Client: How does an antibody hold a site made largely of loops, where acidic and polar side chains mingle with a few greasy ones? My target is a FLYWCH-type domain-containing protein from Spodoptera, possibly just one domain of it.

The target sequence: MGIGVHIERICVGKQRKQLIMISNYTFARTTTDDRYWNCSKKYSTKCPAKLRFSDSGALLHYELEHNHEPPSYFKTKAGHYVKLS

The starting Fv, numbered sequentially along each chain: VH: DVQLQESGPSLVKPSQTLSLTCSVTGDSVTSNYWSWIRKFPGNRLEYMGYVNRSGGARYNPSLKSRISITRDTSKNQYYLDLNSVTTEDTATYYCANWNGTYWGQGTLVTVSA VL: DIVLTQSPATLSVTPGNSVSLSCRASQSVQIMLHWYQQKSHESPRLLIKYINKLVSGIPSRFSGSGSGTDFTLSINSVETEDFGMYFCQQRYGRLRTFGGGTKLEIK

Here is the predicted structure of the unmutated complex.
Amino acid sequence: MGIGVHIERICVGKQRKQLIMISNYTFARTTTDDRYWNCSKKYSTKCPAKLRFSDSGALLHYELEHNHEPPSYFKTKAGHYVKLS
Amino acid sequence: DVQLQESGPSLVKPSQTLSLTCSVTGDSVTSNYWSWIRKFPGNRLEYMGYVNRSGGARYNPSLKSRISITRDTSKNQYYLDLNSVTTEDTATYYCANWNGTYWGQGTLVTVSA
Amino acid sequence: DIVLTQSPATLSVTPGNSVSLSCRASQSVQIMLHWYQQKSHESPRLLIKYINKLVSGIPSRFSGSGSGTDFTLSINSVETEDFGMYFCQQRYGRLRTFGGGTKLEIK
């Protein structure tokens, strides 16, 4: 099978918002459904990147091509992420 | 159908500024990120930098003091300016979109006294 | 800067045979590894994006594999139109960089 994709679930900010991070790019849930994730920049850039998971958590479908540079994050020693820009 | 076309001088003297234009058709220069890449004699490729949708630019650190990438939205063009050139800047210069699916045909620029 | 080292520098092959071209990164580039072909007097042509995603219009005899720092472009049953230069490119670092290239030539 193709590639070794490192998928990291991260917590951002005081609200502990959960994002998925792949190769410095971030994805946010579209709804409360944990199976569907869109690039965090979807609305600002019409970025087509997205992820789709099965009910069991397996990655079923993905588009990993982004149309923008990655956002900047700083990972604290406690393991939380803070968006820099 | 997106097309990119480089234009500018083919010969530049040392210490002068190399200035190139990329004309974009089939897409808006404000709708994408746009790159400059060059290929040296001996087939080495170097990514020079890009301009983003807001007109901001990021540059190869090795060129940072000498390079400027700008755009003109009314002409649907973007530009490369490389100051203080030497013979080591002799290369074929390409414009390309961010994801590398569209390239100009390239323009050879020779830096020679 | 992230350095990409391609090997071999030149690869001679008889049409019909298969080849593999290596690209190794000085640090992990995760999935952000792409392959270009450049024939004489042409602009670079994107073949494969994100390690193994074949670009529309590229023949299926091309494929990519690898992870992290070690990547391979494979050409199954090389055709005469395949001869030329092949470059890997990483888009993970703050500066995009290319490998030094592999020249594929007829044996």
């Amino acid at each position: 099978m193709g590639i070794g994709v490192h998928i990291e679930r991260i917590c951002v900010g005081k609200q502990r918002k959960q994002l998925i991070m792949i190769s410095n790019y971030t994805f946010a849930r579209t709804t409360t459904d944990d199976r569907y994730w869109n690039c965090s920049k979807k609305y600002s850039t019409k970025c087509p990147a997205k992820l789709r998971f099965s009910d069991s958590g397996a990655l079923l479908h993905y588009e990993l091509e982004h149309n923008h540079e990655p956002p900047s994050y700083f990972k604290t020693k406690a393991g939380h992420y803070v968006k820099l820009s | 159908d997106v097309q990119l076309q480089e234009s500018g001088p083919s010969l530049v003297k040392p210490s002068q500024t190399l200035s190139l234009t990329c004309s974009v058709t089939g897409d808006s220069v404000t709708s994408n990120y746009w790159s400059w890449i060059r290929k040296f004699p001996g087939n080495r490729l170097e990514y020079m930098g890009y301009v983003n949708r807001s007109g901001g630019a990021r540059y190869n650190p090795s060129l940072k003091s000498r390079i400027s990438i700008t755009r003109d939205t009314s002409k649907n063009q973007y530009y490369l300016d490389l100051n203080s050139v030497t013979t080591e800047d002799t290369a074929t210069y390409y414009c390309a979109n961010w994801n590398g699916t569209y390239w100009g045909q390239g323009t050879l620029v020779t830096v020679s006294a | 800067d992230i350095v990409l080292t391609q090997s071999p520098a030149t690869l001679s092959v008889t049409p019909g045979n298969s080849v593999s071209l290596s690209c190794r990164a000085s640090q992990s580039v995760q999935i952000m590894l792409h392959w270009y072909q450049q024939k004489s007097h042409e602009s670079p042509r994107l073949l494969i994006k994100y390690i193994n995603k074949l670009v529309s219009g590229i023949p299926s005899r091309f494929s990519g594999s690898g992870s992290g720092t070690d990547f391979t472009l494979s050409i199954n049953s090389v055709e005469t139109e395949d001869f030329g230069m092949y470059f890997c490119q990483q888009r993970y670092g703050r500066l995009r960089t290319f490998g030094g290239g592999t020249k594929l030539e007829i044996k």

Consultant: It has to repay polar groups for the water they lose while fitting closely around the rest. Every structure and binding outcome here is a computer prediction, not a measurement. Each mutant is compared with the parent, the best design so far.

Client: Is light M32Y a gain or a loss for binding?

Consultant: A predicted loss. Met32, in CDR-L1, rests against the target's Ser23, and the mutant has no reliable pose. A rigid ring may fit poorly in these particular surroundings.

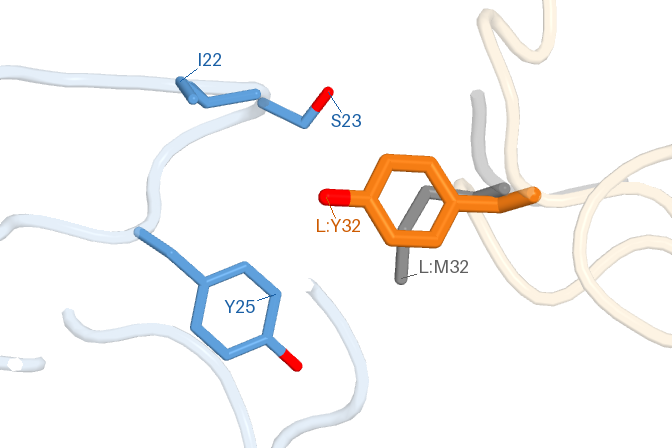
Light M32Y beside target Ile22, Ser23 and Tyr25, with the old side chain gray, the new one orange and target residues blue. Only one of the repeated predictions is pictured each time, with dashes for its possible hydrogen bonds; some don't hold up in repeat predictions, and the text doesn't count them.

Client: Summarise the binding consequence of light K49Y.

Consultant: Sharply reduced binding is predicted. This framework lysine lies against the target's Glu65 and forms a salt bridge with it. The mutant finds no convincing placement, plausibly because tyrosine cannot supply the charge.

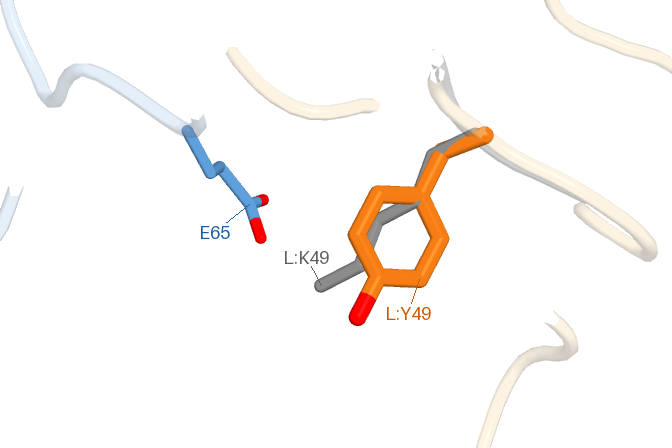
Light K49Y with target Glu65.

Client: Does heavy N52L weaken or strengthen the grip?

Consultant: It strengthens the modelled grip greatly, and this mutant becomes the parent. Asn52, in CDR-H2, has no consistent target contact, and leucine only grazes the target's Glu69. However, heavy Tyr50 and Arg58 now pack against that glutamate, and light Met32 reaches target Tyr25, while light Asn52 leaves target Ile3. Leucine may help by settling its neighbours.

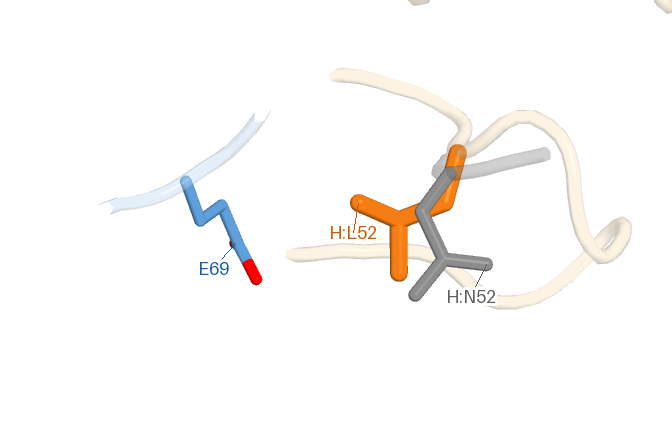
Heavy N52L with target Glu69.

Client: Does heavy N99D with light K49N/Y92K represent an improvement?

Consultant: No, a large predicted regression, with no dependable pose. In the parent, heavy Asn99 in CDR-H3 touches target Glu65 and hydrogen-bonds to the His66 backbone. Light Lys49 pairs with Glu65, and light Tyr92 in CDR-L3 covers target Ser23 and Asn24. Removing a positive charge and adding a negative one near Glu65 looks unfavourable, but no replacement can be blamed individually.

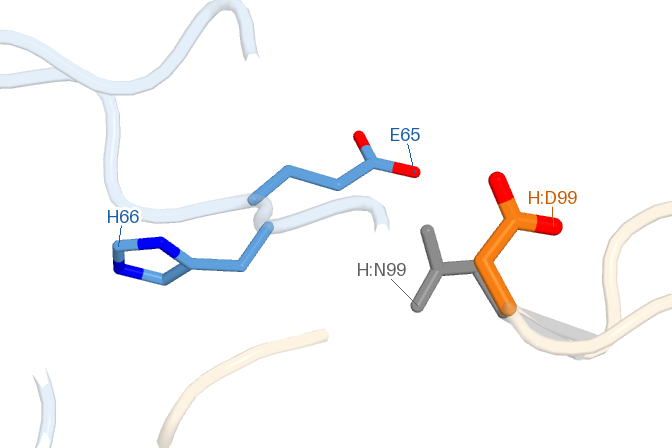
Heavy N99D with target Glu65 and His66.

Client: Identify the impact of heavy L52Y/N99Y with light Y92L.

Consultant: Predicted binding strength falls steeply. Heavy Tyr52 packs against target Glu69, but heavy Tyr50 and Arg58 stop doing so. Heavy Tyr99 contacts Glu65 and Asn67 without the bond to the His66 backbone, and light Leu92 keeps Ser23 but loses Asn24. New hydrogen bonds, from heavy Trp98 to His66 and light Arg94 to Pro70 and Ser72, apparently fail to compensate.

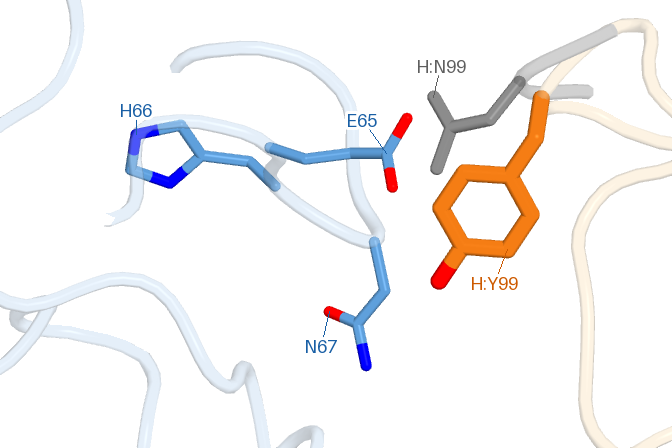
Heavy N99Y with target Glu65, His66 and Asn67.

Client: Does binding survive light Q30D intact?

Consultant: Yes, it is predicted to stay about the same, so the parent is kept. Gln30, in CDR-L1, already touches and hydrogen-bonds to target Ser23. Aspartate does likewise and adds a bond to its backbone, a benefit perhaps offset by the cost of stripping water from a charge.

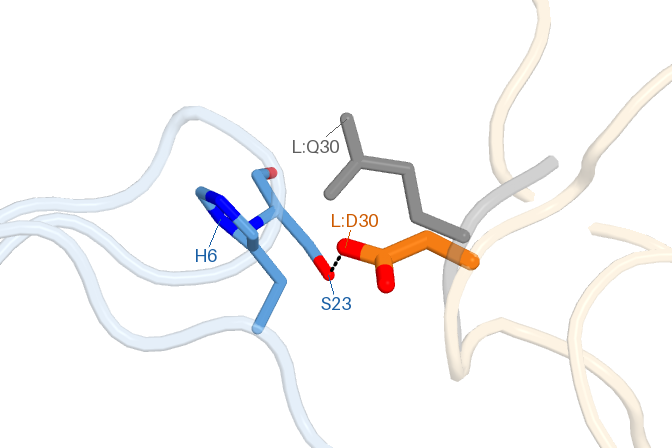
Light Q30D with target His6 and Ser23.

Client: Is heavy Y50R a gain or a loss?

Consultant: Seemingly a severe loss, as modelled. Tyr50, in CDR-H2, both packs against target Glu69 and hydrogen-bonds to it, whereas the mutant has no credible pose. Arginine might seem a natural partner for glutamate, but heavy Arg58 already fills that role, and the ring's shape probably matters.

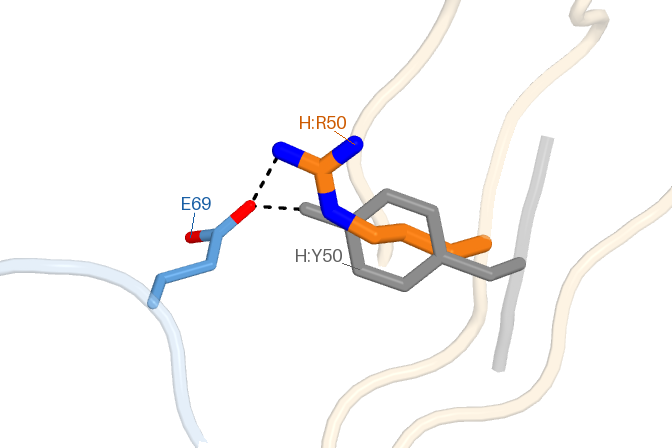
Heavy Y50R with target Glu69.

Client: What is the consequence of heavy Y33V/R53S/R58K?

Consultant: Much reduced binding is expected, and the pose becomes uncertain. In the parent, Tyr33 in CDR-H1 lies against target His68 and Glu69, Arg53 bonds to the Asn67 backbone, and Arg58 forms a salt bridge with Glu69. Smaller side chains may fall short of these partners, though their separate effects are unknown.

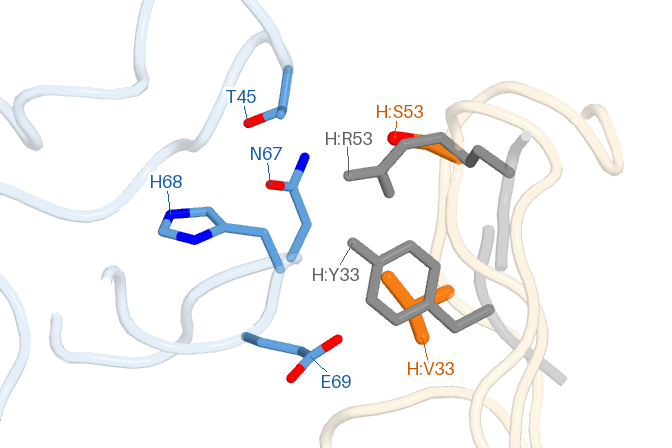
Heavy Y33V/R53S with target Thr45, Asn67, His68 and Glu69.

Client: Does heavy W98S with light I31F/Y50F loosen or tighten the hold?

Consultant: It loosens the predicted hold drastically, leaving no trustworthy pose. The parent's heavy Trp98, in CDR-H3, spans target Asn67, His68 and Glu69. Light Ile31 meets Val5, Ile22 and Leu64, while light Tyr50 lies along Leu64 and Glu65 and bonds to the Leu64 backbone. Losing the broad indole or crowding position 31 could each be costly.

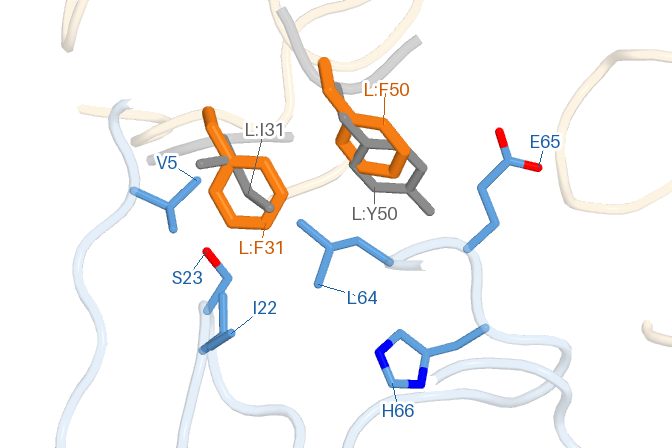
Light I31F/Y50F with target Val5, Ile22, Ser23, Leu64, Glu65 and His66.

Client: Is heavy Y33W an improvement?

Consultant: No, a major regression in predicted binding. Tyrosine's packing against target His68 and Glu69 gives way to an unresolved pose. Aromatic character is evidently insufficient, and the larger ring may not fit.

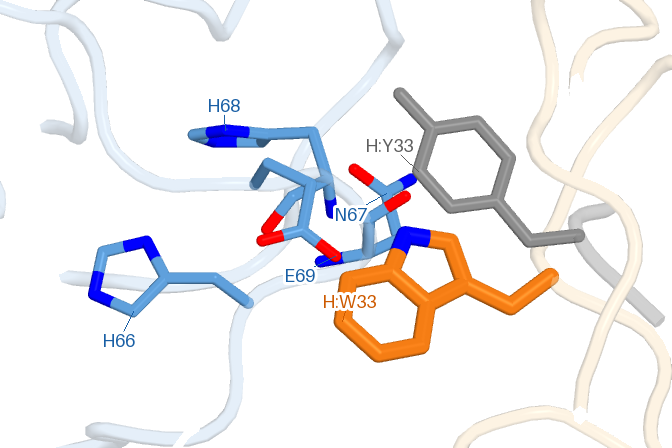
Heavy Y33W with target His66, Asn67, His68 and Glu69.

Client: What impact does heavy Y33D have?

Consultant: Computed binding strength decreases markedly. Aspartate hardly reaches target His68 and Glu69, and heavy Arg58 loses its packing against Glu69. Light Lys49 gains packing against Glu65, and the light Tyr92 backbone bonds to Asn24, without rescuing it. Charge repulsion may contribute, but together with the tryptophan result, this suggests a space suited to tyrosine's shape.

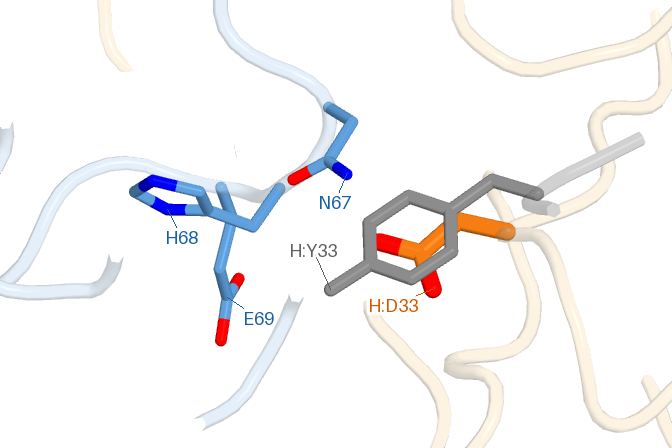
Heavy Y33D with target Asn67, His68 and Glu69.

Client: Does binding survive heavy Y50N/L52A with light Y50F?

Consultant: No, it is predicted to weaken badly, with no settled pose. The heavy replacements remove the ring that holds target Glu69 and shrink the leucine beside it. The light replacement removes the hydroxyl available to bond to the Leu64 backbone. This mutant alone cannot separate those effects.

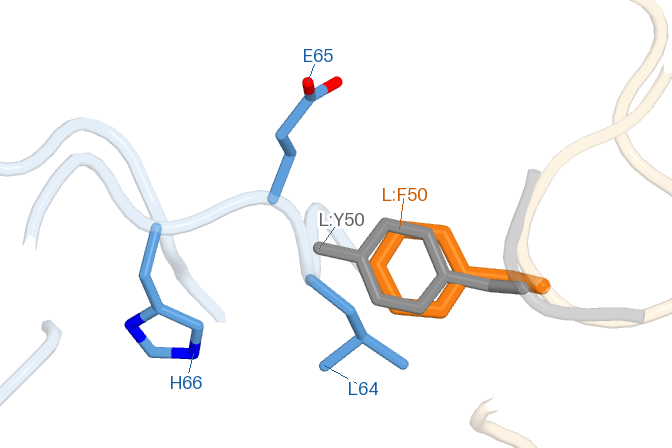
Light Y50F with target Leu64, Glu65 and His66.

Client: Is light Y50F by itself a gain or a loss?

Consultant: Seemingly neither; the prediction is a wash, and the parent stays. Phenylalanine at this CDR-L2 position loses the hydrogen bond but still lies along target Leu64 and Glu65, so the ring appears to do the work. That points to the accompanying replacements in both earlier mutants containing it.

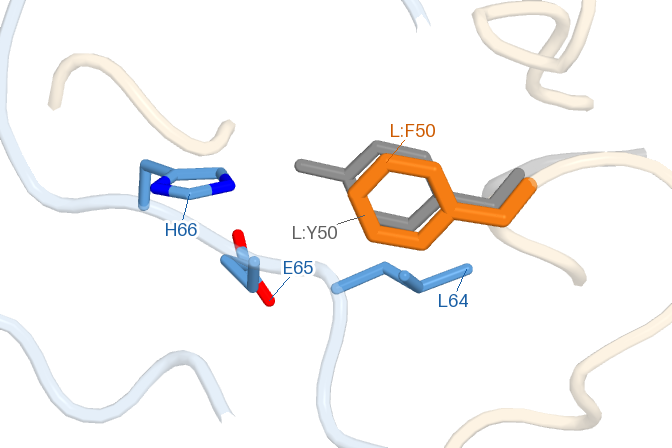
Light Y50F alone, with target Leu64, Glu65 and His66.

Client: Summarise what light I31V does for binding.

Consultant: Enhanced binding is predicted, and this becomes the parent. The smaller CDR-L1 side chain gives up target Ile22 but keeps Val5 and Leu64, and its backbone now hydrogen-bonds to Ser23. Trimming a methyl group may let the loop sit closer.

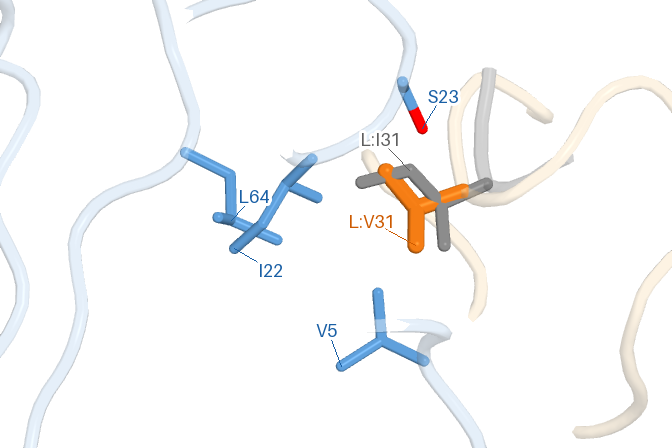
Light I31V with target Val5, Ile22, Ser23 and Leu64.

Client: Does light Q30D/M32Y/N52P weaken or strengthen the grip?

Consultant: It strengthens the predicted grip, and all three replacements are carried forward. Asp30 hydrogen-bonds to target Ser23, where glutamine in this parent merely touches. Tyr32 keeps Ser23, trades Tyr25 for Leu64 and bonds to the Leu64 backbone. Position 52, in CDR-L2, leaves Ile3 and, as proline, brushes Tyr62.

Nearby, light Lys49 switches its salt bridge from Glu65 to Glu63, light Tyr50 gains Tyr62 and a bond to Glu63, and light Val31 loses Leu64 and its Ser23 bond. Since M32Y alone is unfavourable in the starting design and Q30D neutral in an earlier parent, context seems to matter, and no single replacement earns the credit.

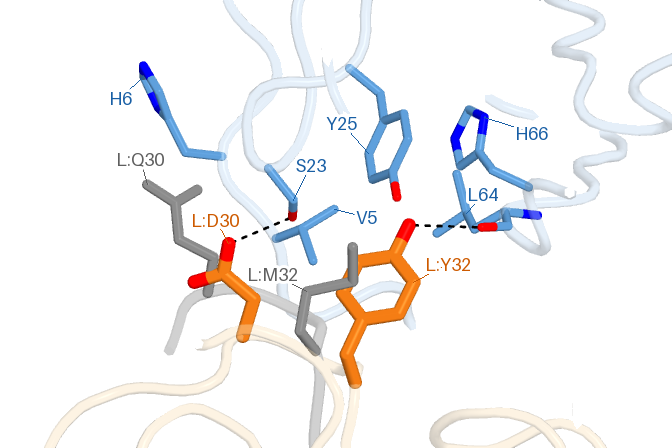
Light Q30D/M32Y with target Val5, His6, Ser23, Tyr25, Leu64 and His66.

Client: Which design comes out best?

Consultant: The one carrying heavy N52L and light Q30D/I31V/M32Y/N52P. Its modelled interface is confident, and its predicted binding is far better than the starting design's.

Its sequence is: VH: DVQLQESGPSLVKPSQTLSLTCSVTGDSVTSNYWSWIRKFPGNRLEYMGYVLRSGGARYNPSLKSRISITRDTSKNQYYLDLNSVTTEDTATYYCANWNGTYWGQGTLVTVSA VL: DIVLTQSPATLSVTPGNSVSLSCRASQSVDVYLHWYQQKSHESPRLLIKYIPKLVSGIPSRFSGSGSGTDFTLSINSVETEDFGMYFCQQRYGRLRTFGGGTKLEIK

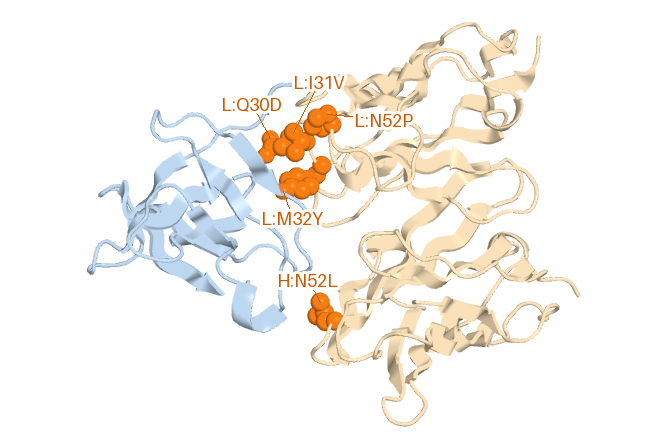
The whole final complex, with the target pale blue, the binder pale orange and side chains that differ from the start as orange spheres.

Client: What does this target want from a binder?

Consultant: The predictions favor a close-fitting aromatic cradle around the target's Asn67 to Glu69, made of heavy Tyr33, Tyr50 and Trp98, with leucine alongside at heavy 52. Heavy Arg58 supplies Glu69's countercharge, while heavy Arg53 and Asn99 bond to the target backbone, although these three and Trp98 are only changed in combinations.

On the light chain, they favor a positive charge at 49 near target Glu63 and Glu65, a ring at 50 along Leu64, and a small hydrophobic residue at 31 against Val5. Polar light 30 and aromatic light 92 attend to Ser23 and Asn24. Tyrosine at light 32 is favored only in company with the other replacements.

They argue against tryptophan or aspartate at heavy 33, arginine at heavy 50, giving up the charge at light 49, and assuming that an extra hydrogen bond always improves predicted binding.